# Designing a minibinder against a ribonuclease P protein

The target is the ribonuclease P protein component from Candidatus Magasanikbacteria: MLAREYRISADKDIKRILKLGKRQSVPECSVYMMPNSVGHTRVCVVVASGVSKRAIVRNRLKRQAREVLRAAIFDGRLNRALDVVVMIRAASATITDEQRVGFYKKLFERCHILSS

The starting design is a minibinder of 94 residues: GIHKAKRIARRILKASGSEEQIFDIYAALVKVLDNQSKKNIRKSFKKARREVRKAGGSKKLIKLLKELEKELVKAVNSPTFKKIIEALILILNQ

Folding the sequences together gives this model.
């Protein structure tokens, strides 16, 4: 679980990022990124409506995305102070766990295109 | 107003040579959205011009950033200022 300082918790902040954030997408997942004034990257993982009605499935998808995000943050691969929302989409539930990790990594590598 | 600011923002997008330059301008707009004052507009855009220059931004792009700053300072007390900034952010995120 990410430490509280690395999490976006305010619903207002999440809505603002989904509205105004720069979007990078593959069919399985969208990443929204917005500069912040906090001075370090913060993240939130959400599951889109209709991905699965089963909480066990939704929670597994969130955990997998959070783990990849955690590693990327701690490896210093996100060099800017960004608020990042990962929106897990329905196509994510139709692929294997191994494929899903690869797709998250590809998306988070795109986040590094904004580094200096 | 809003139409002139949007036109300048579209020219900024065309004049930007890299995603880094666009992101530096986007970051300035977000700071202005968070603190809608003449002082903060000037401070945020001064920083944006410096960062864009470091990122290889053209003289044309720097001039457009000065023009946008002037338009935003003129509009800061408008009741629609928040909507203006949000529209500019959406243009840059295309």
């Amino acid at each position: 679980m990410l430490a509280r300082e690395y999490r976006i918790s305010a619903d207002k902040d999440i809505k603002r990022i989904l509205k105004l954030g720069k979007r990078q997408s593959v069919p399985e997942c969208s990443v929204y990124m917005m500069p912040n004034s906090v001075g370090h990257t913060r993240v939130c993982v959400v599951v889109a409506s209709g991905v699965s009605k089963r909480a066990i499935v939704r929670n597994r998808l969130k955990r997998q995305a959070r783990e990849v995000l955690r590693a990327a943050i701690f490896d210093g691969r996100l060099n800017r102070a960004l608020d990042v929302v990962v929106m897990i989409r329905a196509a994510s539930a139709t692929i294997t766990d191994e494929q899903r990790v690869g797709f998250y990594k590809k998306l988070f590598e795109r986040c590094h295109i904004l580094s200096s | 107003g809003i139409h002139k600011a949007k036109r300048i923002a579209r020219r900024i997008l065309k004049a930007s040579g890299s995603e880094e330059q666009i992101f530096d301008i986007y970051a300035a707009l977000v700071k202005v959205l968070d603190n809608q004052s003449k002082k903060n507009i000037r401070k945020s855009f001064k920083k944006a011009r410096r960062e864009v220059r470091k990122a290889g931004g053209s003289k044309k792009l720097i001039k457009l950033l000065k023009e946008l700053e002037k338009e935003l300072v003129k509009a800061v007390n408008s009741p629609t200022f928040k909507k203006i900034i949000e529209a500019l952010i959406l243009i840059l995120n295309q």

The site combines a nonpolar surface, formed by target L20, M34, P35 and L82, with the basic target residues R16, K19, K22 and R80. Helix 2 of the binder lies across the loop residue P35 of the target, while binder helix 5 gathers around target L20, which sits in a helix. All structures and outcomes here come from computed predictions, not from measured affinities.

## Trial 1

The first trial is D34->Y/I89->F. Binder D34, in helix 2, forms a salt bridge with target R16, and binder I89, in helix 5, rests against target L20. The variant scores far below the starting design and has no reliable docked arrangement. Losing the charge pair or crowding the interface with aromatic rings could each be responsible.

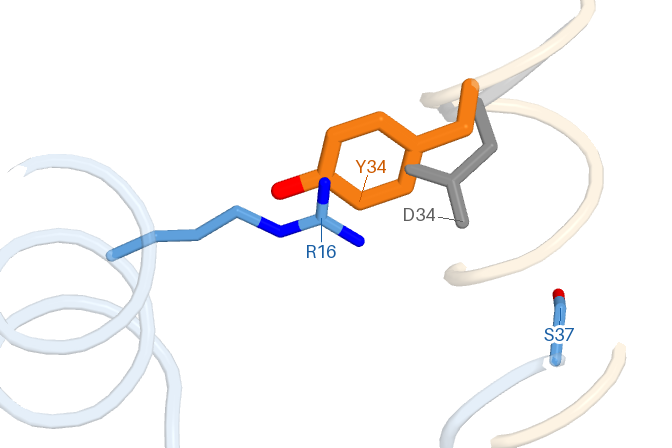
D34->Y near target R16 and S37, with the variant laid onto the earlier pose, the old side chain gray, the new one orange and target residues blue. The close-ups each come from a single predicted structure, whose polar contacts are dashed; the text goes by what most predictions agree on, which may be fewer bonds.

## Trial 2

E86->D/L90->H alters two residues of binder helix 5 that touch target L20, with E86 also pairing with target K19. The change is predicted to weaken binding, and the binder's placement becomes uncertain. Aspartate may reach the lysine less easily, and histidine may be a poorer partner for leucine.

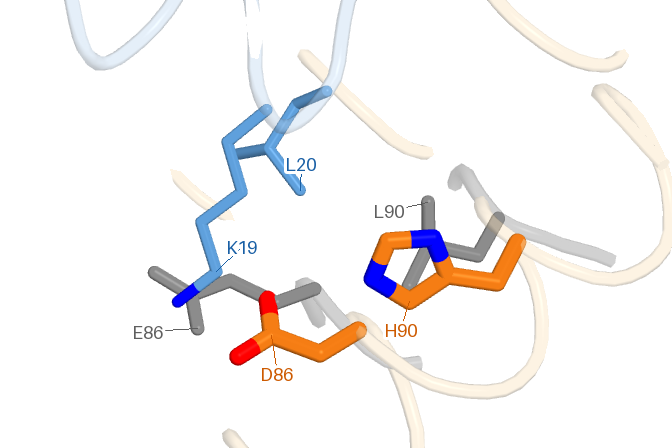
E86->D/L90->H beside target K19 and L20.

## Trial 3

D34->N/L90->N puts neutral amides in place of the binder's acid facing target R16 and its leucine against target L20. The result is about level with the starting design, which is retained. Binder N34 hydrogen-bonds to target R16, while N90 only grazes target K19 and L20. Binder Y26 gains contact with target G21, and binder A27 loses target P35. Neither the charge at 34 nor the leucine at 90 appears indispensable.

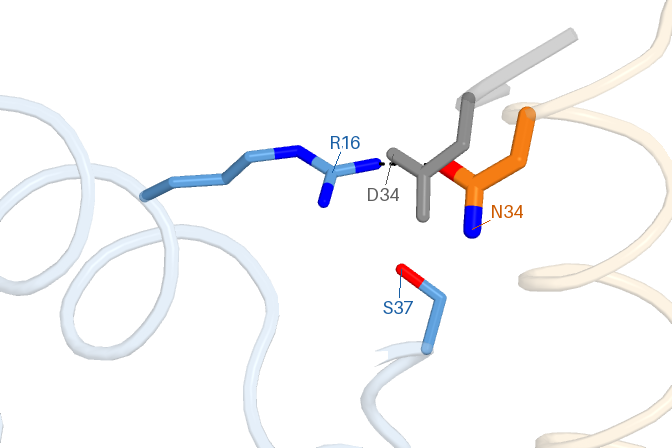
D34->N beside target R16 and S37.

## Trial 4

In F23->L/E86->A, the binder exchanges a helix 2 ring that lies against target P35, R80 and L82, along with the glutamate that meets target K19 and L20. This variant is far inferior by the score. It cannot be placed with confidence, plausibly because both contacting helices give up interactions at once.

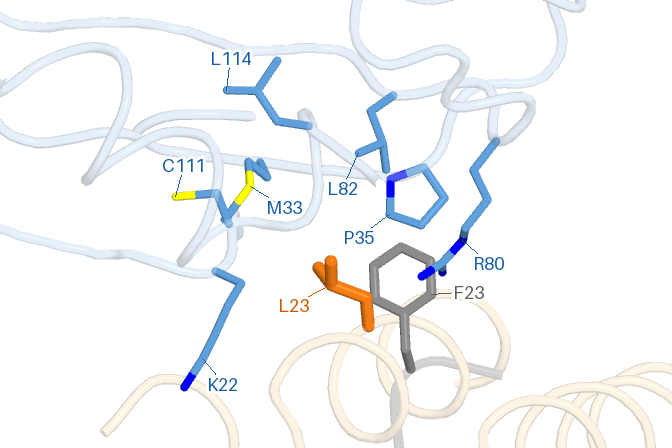
F23->L among target residues including P35, R80 and L82.

## Trial 5

E20->D/F23->Y changes binder helix 2, where E20 has no persistent partner and F23 touches target P35, R80 and L82. The variant scores above the starting design and becomes the best design so far. Binder D20 forms a salt bridge with target R80, and Y23 keeps the ring's contacts. The added charge pair is a likely contributor, although the two replacements are not separated.

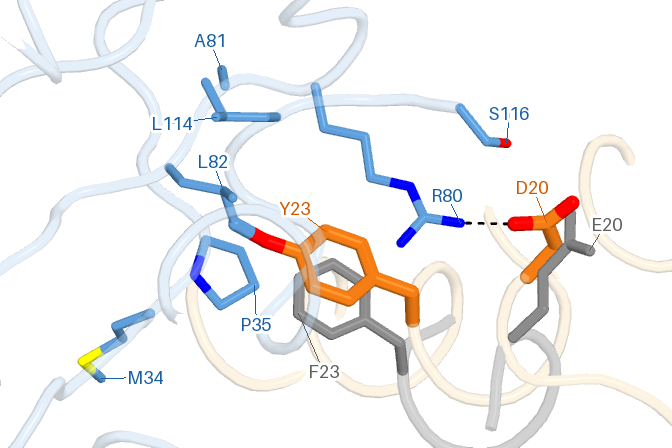
E20->D/F23->Y with target P35, R80, A81 and L82 among the residues drawn.

## Trial 6

Next comes E19->Q/Y26->D, also in helix 2. Binder E19 pairs with target K22, while binder Y26 hydrogen-bonds to the backbone of target L20 and M33 and leans on target M34 and P35. Predicted binding is much weaker. The binder adopts a different pose, in which Q19 has no lasting contact and D26 hydrogen-bonds to target S49 and G50. Together, the replacements seem to remove support for the original placement.

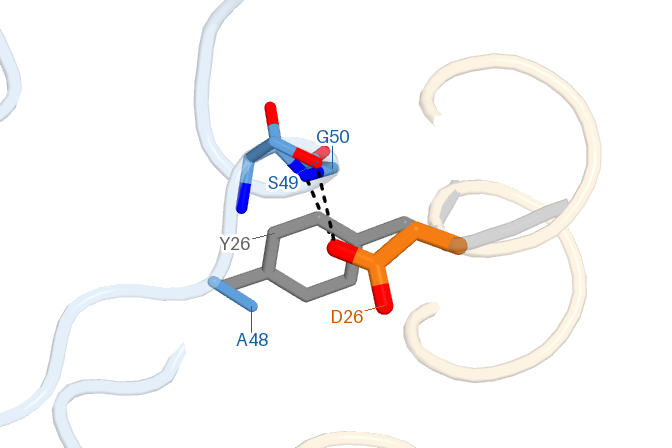
Y26->D near target A48, S49 and G50, with the old binder laid onto the new pose.

## Trial 7

Y23->V/D34->E replaces the binder's ring against target P35, R80 and L82 and lengthens its acid facing target R16. The pair scores far below the best design so far, with no dependable pose. Valine is probably too short to cover the ring's surface, though this trial cannot exclude a cost from the glutamate.

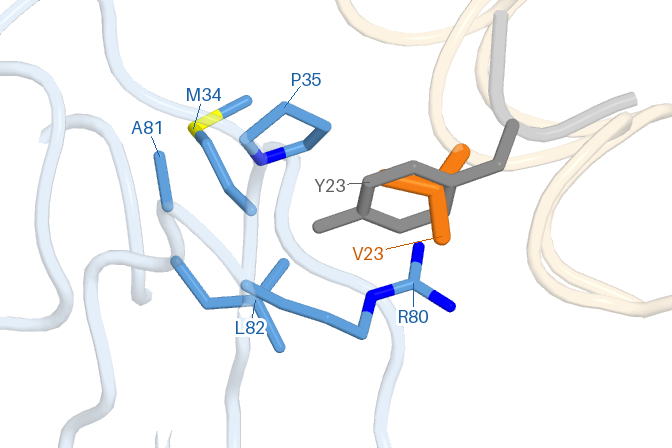
Y23->V beside target M34, P35, R80, A81 and L82.

## Trial 8

A27->G/L33->I involves binder A27, which sits against target P35, and binder L33, which brushes target R16 and L20. The variant is inferior by the score. G27 makes only marginal contact with the proline, and I33 remains as peripheral as the leucine. The lost methyl contact may matter, and both new residues are also less favorable to the formation of helix 2.

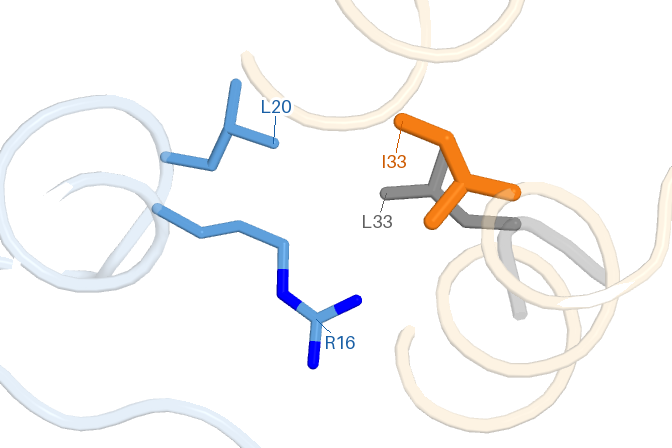
L33->I near target R16 and L20.

## Trial 9

D20->Y/D34->E changes the binder aspartates that pair with target R80 and R16, respectively. It is predicted to weaken binding. Y20 lies against target R80 without a salt bridge, whereas E34 keeps its bridge and adds a hydrogen bond to target S37. Binder V30 loses contact with target P35. Either the missing charge pair or a small displacement by the longer acid could account for the decline.

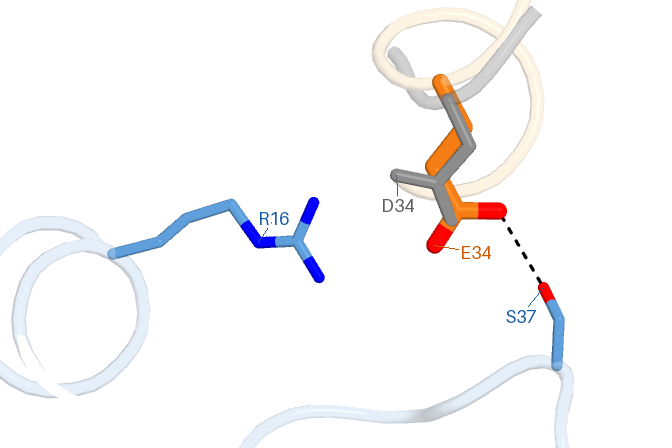
D34->E beside target R16 and S37.

## Trial 10

D20->E/E86->K lengthens the binder's partner for target R80 and reverses the charge of its residue against target K19 and L20. The variant scores far below the best design so far and yields no trustworthy pose. Since the starting design docks with E20, suspicion falls mainly on binder K86, which would face another positive charge.

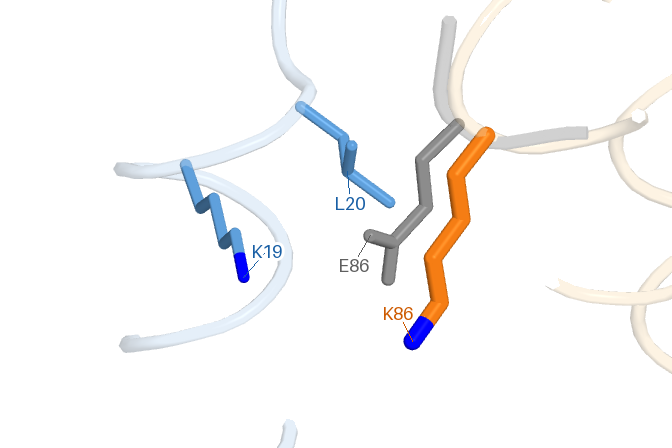
E86->K beside target K19 and L20.

## Trial 11

K4->L replaces a residue of binder helix 1 that has no regular contact with the target. The score is essentially unchanged, and the replacement is not kept. L4 also finds no partner, consistent with a position outside the interface.

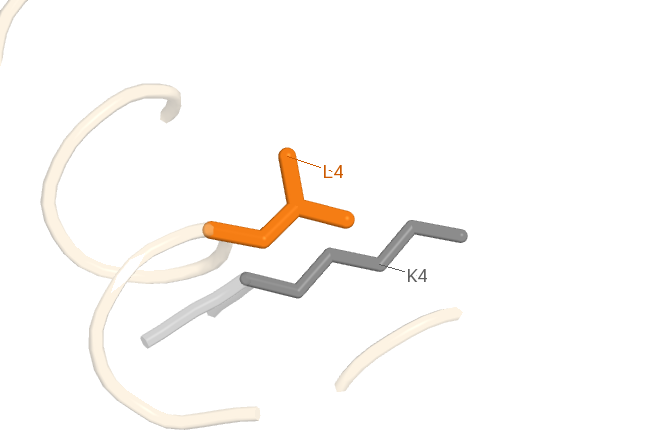
K4->L, with no target residue close enough to draw.

## Trial 12

E19->R/E86->W replaces the binder glutamates paired with target K22 and K19, the second of which also touches target L20. Binding is predicted to weaken greatly, and no clear docking emerges. Arginine may be repelled by the basic surface, while tryptophan at 86 removes a charge pair and may be too bulky.

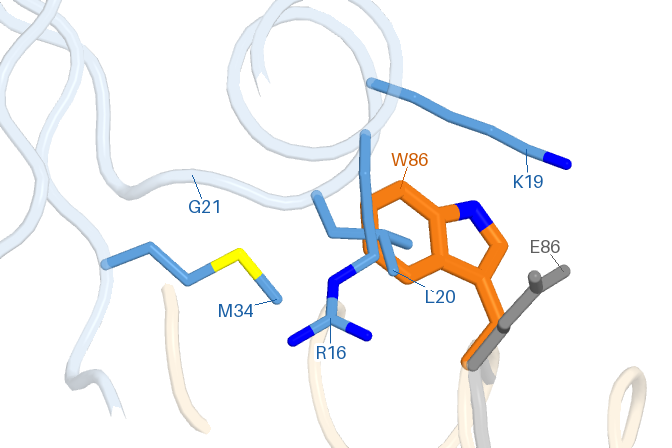
E86->W near target R16, K19, L20, G21 and M34, with the variant laid onto the earlier pose.

## Trial 13

Q36->P falls in a binder loop, at a residue without sustained target contact. The variant roughly ties with the best design so far and is not carried forward. Proline makes no lasting contact either, and the loop presumably accommodates its restricted backbone.

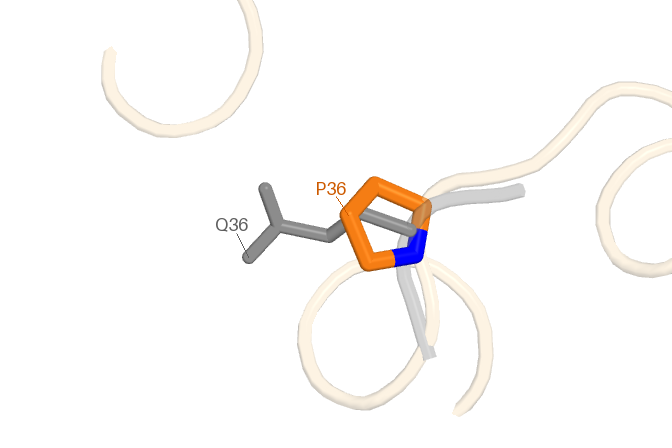
Q36->P, with no target residue within drawing distance.

## Trial 14

A27->I enlarges the binder side chain that meets target P35. This single replacement is far inferior by the score and leaves the pose unresolved. Helix 2 probably passes too close to the proline to admit a branched side chain. Together with the glycine variant in trial 8, this suggests a space suited to a methyl group.

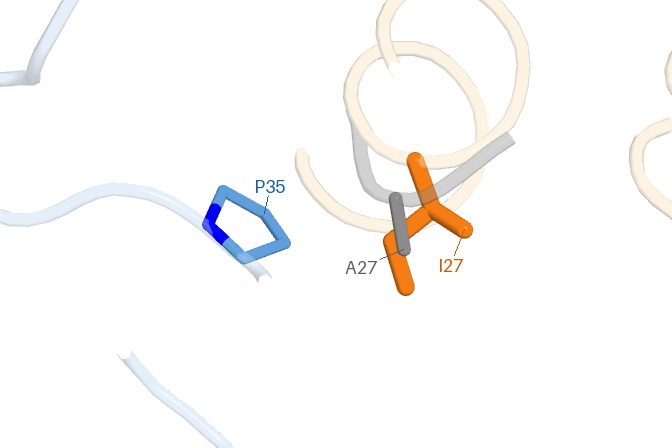
A27->I beside target P35.

## Trial 15

Y23->V now appears alone, replacing the binder's ring against target P35, R80 and L82. It scores far below the best design so far, without a credible pose. Valine is thus sufficient for a loss like that in trial 7, probably because it lacks the reach and broad face of an aromatic ring.

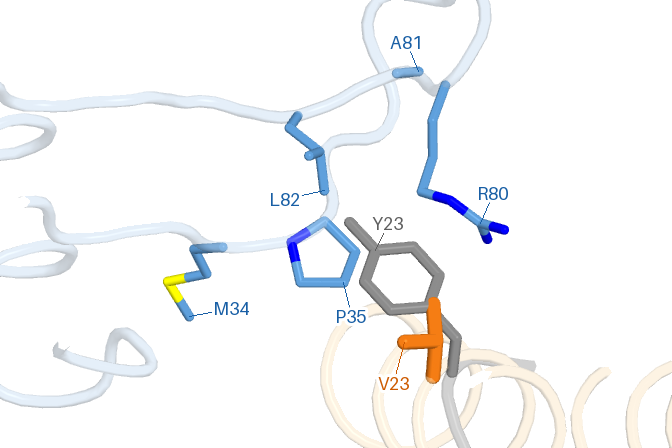
Y23->V with target M34, P35, R80, A81 and L82.

## Trial 16

E19->W exchanges the binder's salt bridge partner for target K22 for a large aromatic residue. The replacement is predicted to strengthen binding and is carried forward. W19 settles against target M33 and H112. Burial of its indole ring apparently outweighs the lost charge pair, which may be worth little if exposed to water.

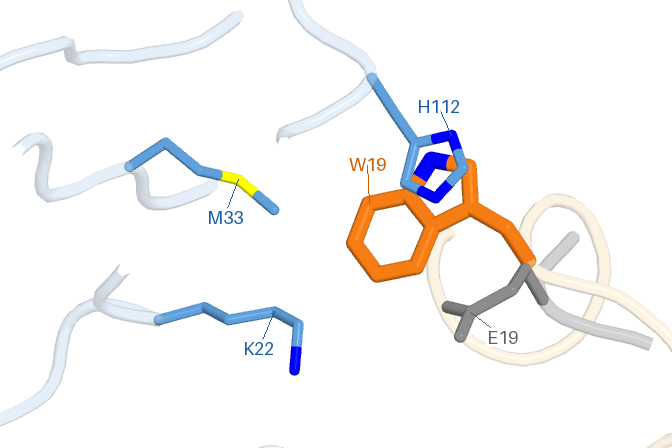
E19->W among target K22, M33 and H112.

## Trial 17

Y26->K/K31->R changes two residues of binder helix 2. Y26 hydrogen-bonds to the backbone of target L20 and M33 and contacts target M34 and P35, while K31 just reaches target S37. The variant is far superior by the score and becomes the best design so far.

Of the tyrosine's partners, K26 keeps only target P35, and R31 still merely skims target S37. Elsewhere, binder W19 trades target M33 for R80, binder Y23 gains packing against target A81, and binder D34 adds a hydrogen bond to target S37. Binder V30 loses target M34. The helix may seat better against the target's loops, but the contacts do not clearly explain so large a gain, and neither replacement can take the credit alone.

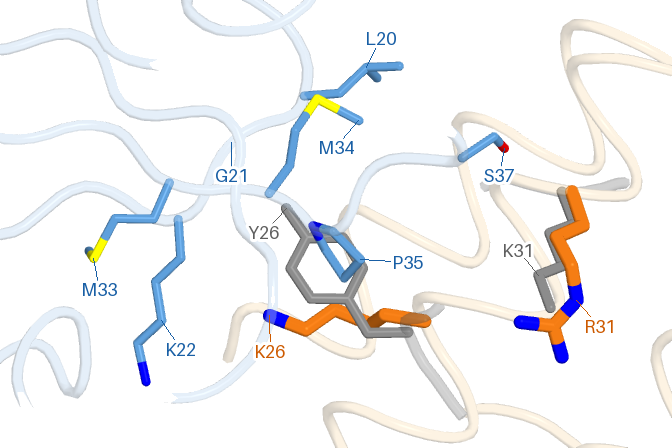
Y26->K/K31->R near target residues including L20, M33, M34, P35 and S37.

## Trial 18

D20->Y replaces the binder aspartate paired with target R80. Predicted binding stays about the same, so D20 is retained. Y20 hydrogen-bonds to target N79 and lies against target N79 and R80, while binder D24 also loses a salt bridge to that arginine. The new contacts may offset the lost ones. This hints that E34 contributes to the decline in trial 9, although the surrounding design differs.

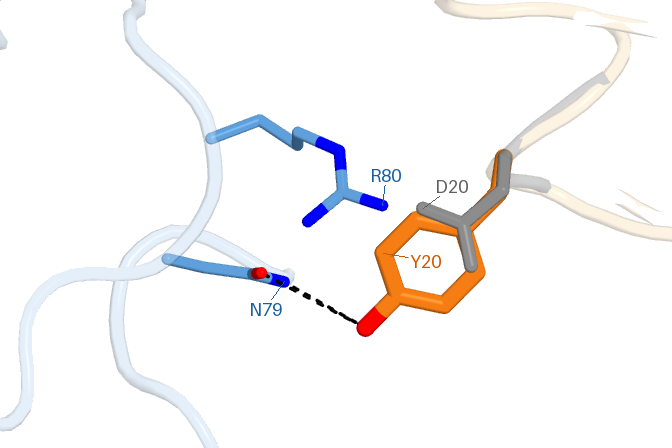
D20->Y beside target N79 and R80.

## Trial 19

Y23->R replaces the binder residue that touches target P35, R80, A81 and L82 and hydrogen-bonds to the A81 backbone. The variant scores below the best design so far. R23 preserves the hydrogen bond but none of the packing. Binder D24 loses its bridge to target R80, and binder V30 regains target M34. The ring's broad contact seems to be what matters, and a positive charge near target R80 may add a penalty.

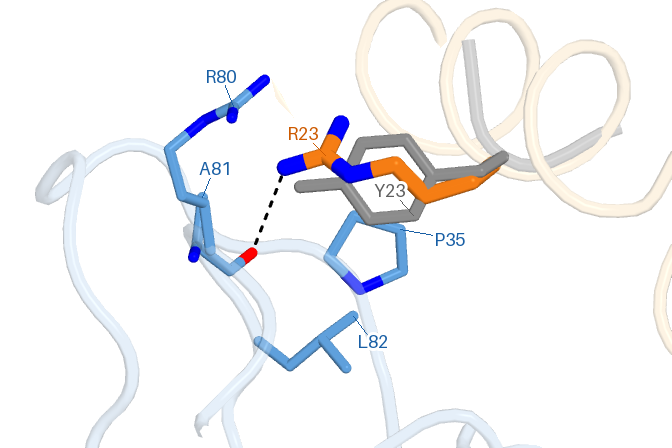
Y23->R among target P35, R80, A81 and L82.

## The final design and what the target wants

The overall best design comes from trial 17, carries E19->W/E20->D/F23->Y/Y26->K/K31->R, and scores far above the start with a confidently predicted interface.

Its sequence is: GIHKAKRIARRILKASGSWDQIYDIKAALVRVLDNQSKKNIRKSFKKARREVRKAGGSKKLIKLLKELEKELVKAVNSPTFKKIIEALILILNQ

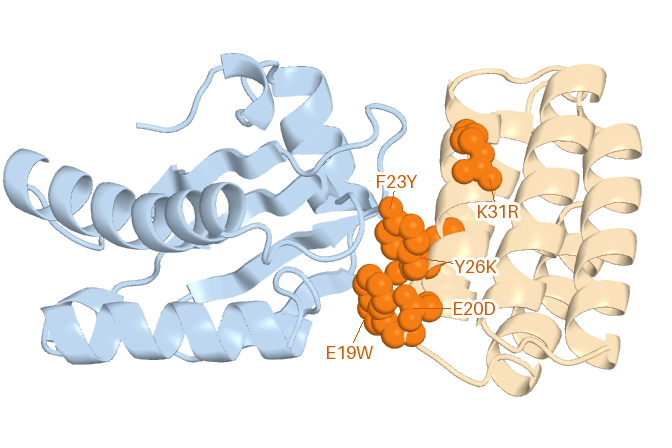
The final complex, with the target pale blue, the binder pale orange and side chains that differ from the start as orange spheres.

The predictions favor aromatic packing along binder helix 2. Tyrosine at 23 covers target P35, R80, A81 and L82, and tryptophan at 19 meets target R80 and H112. Binder position 27 suits a small alanine against target P35. Lysine at 26 touches the same proline and is favored together with arginine at 31, despite the loss of the tyrosine's hydrogen bonds.

Around this packing, the favored design matches basic target residues with acids: binder D20 and D24 face target R80, binder D34 faces target R16, and binder E86 faces target K19. Not every charge is required, since tyrosine at 20 and, in a paired replacement, asparagine at 34 are tolerated. Every variant that replaces E86 scores lower, although each has a second replacement. On binder helix 5, E86, I89 and L90 surround target L20, with some latitude at 90, and N93 hydrogen-bonds to its backbone.

The predictions argue against valine or arginine at binder position 23 and against branched bulk at 27. With less certainty, because the evidence comes from paired replacements, they also disfavor glycine at 27, aspartate at 26, aromatic rings at both 34 and 89, and giving up the glutamate at 86.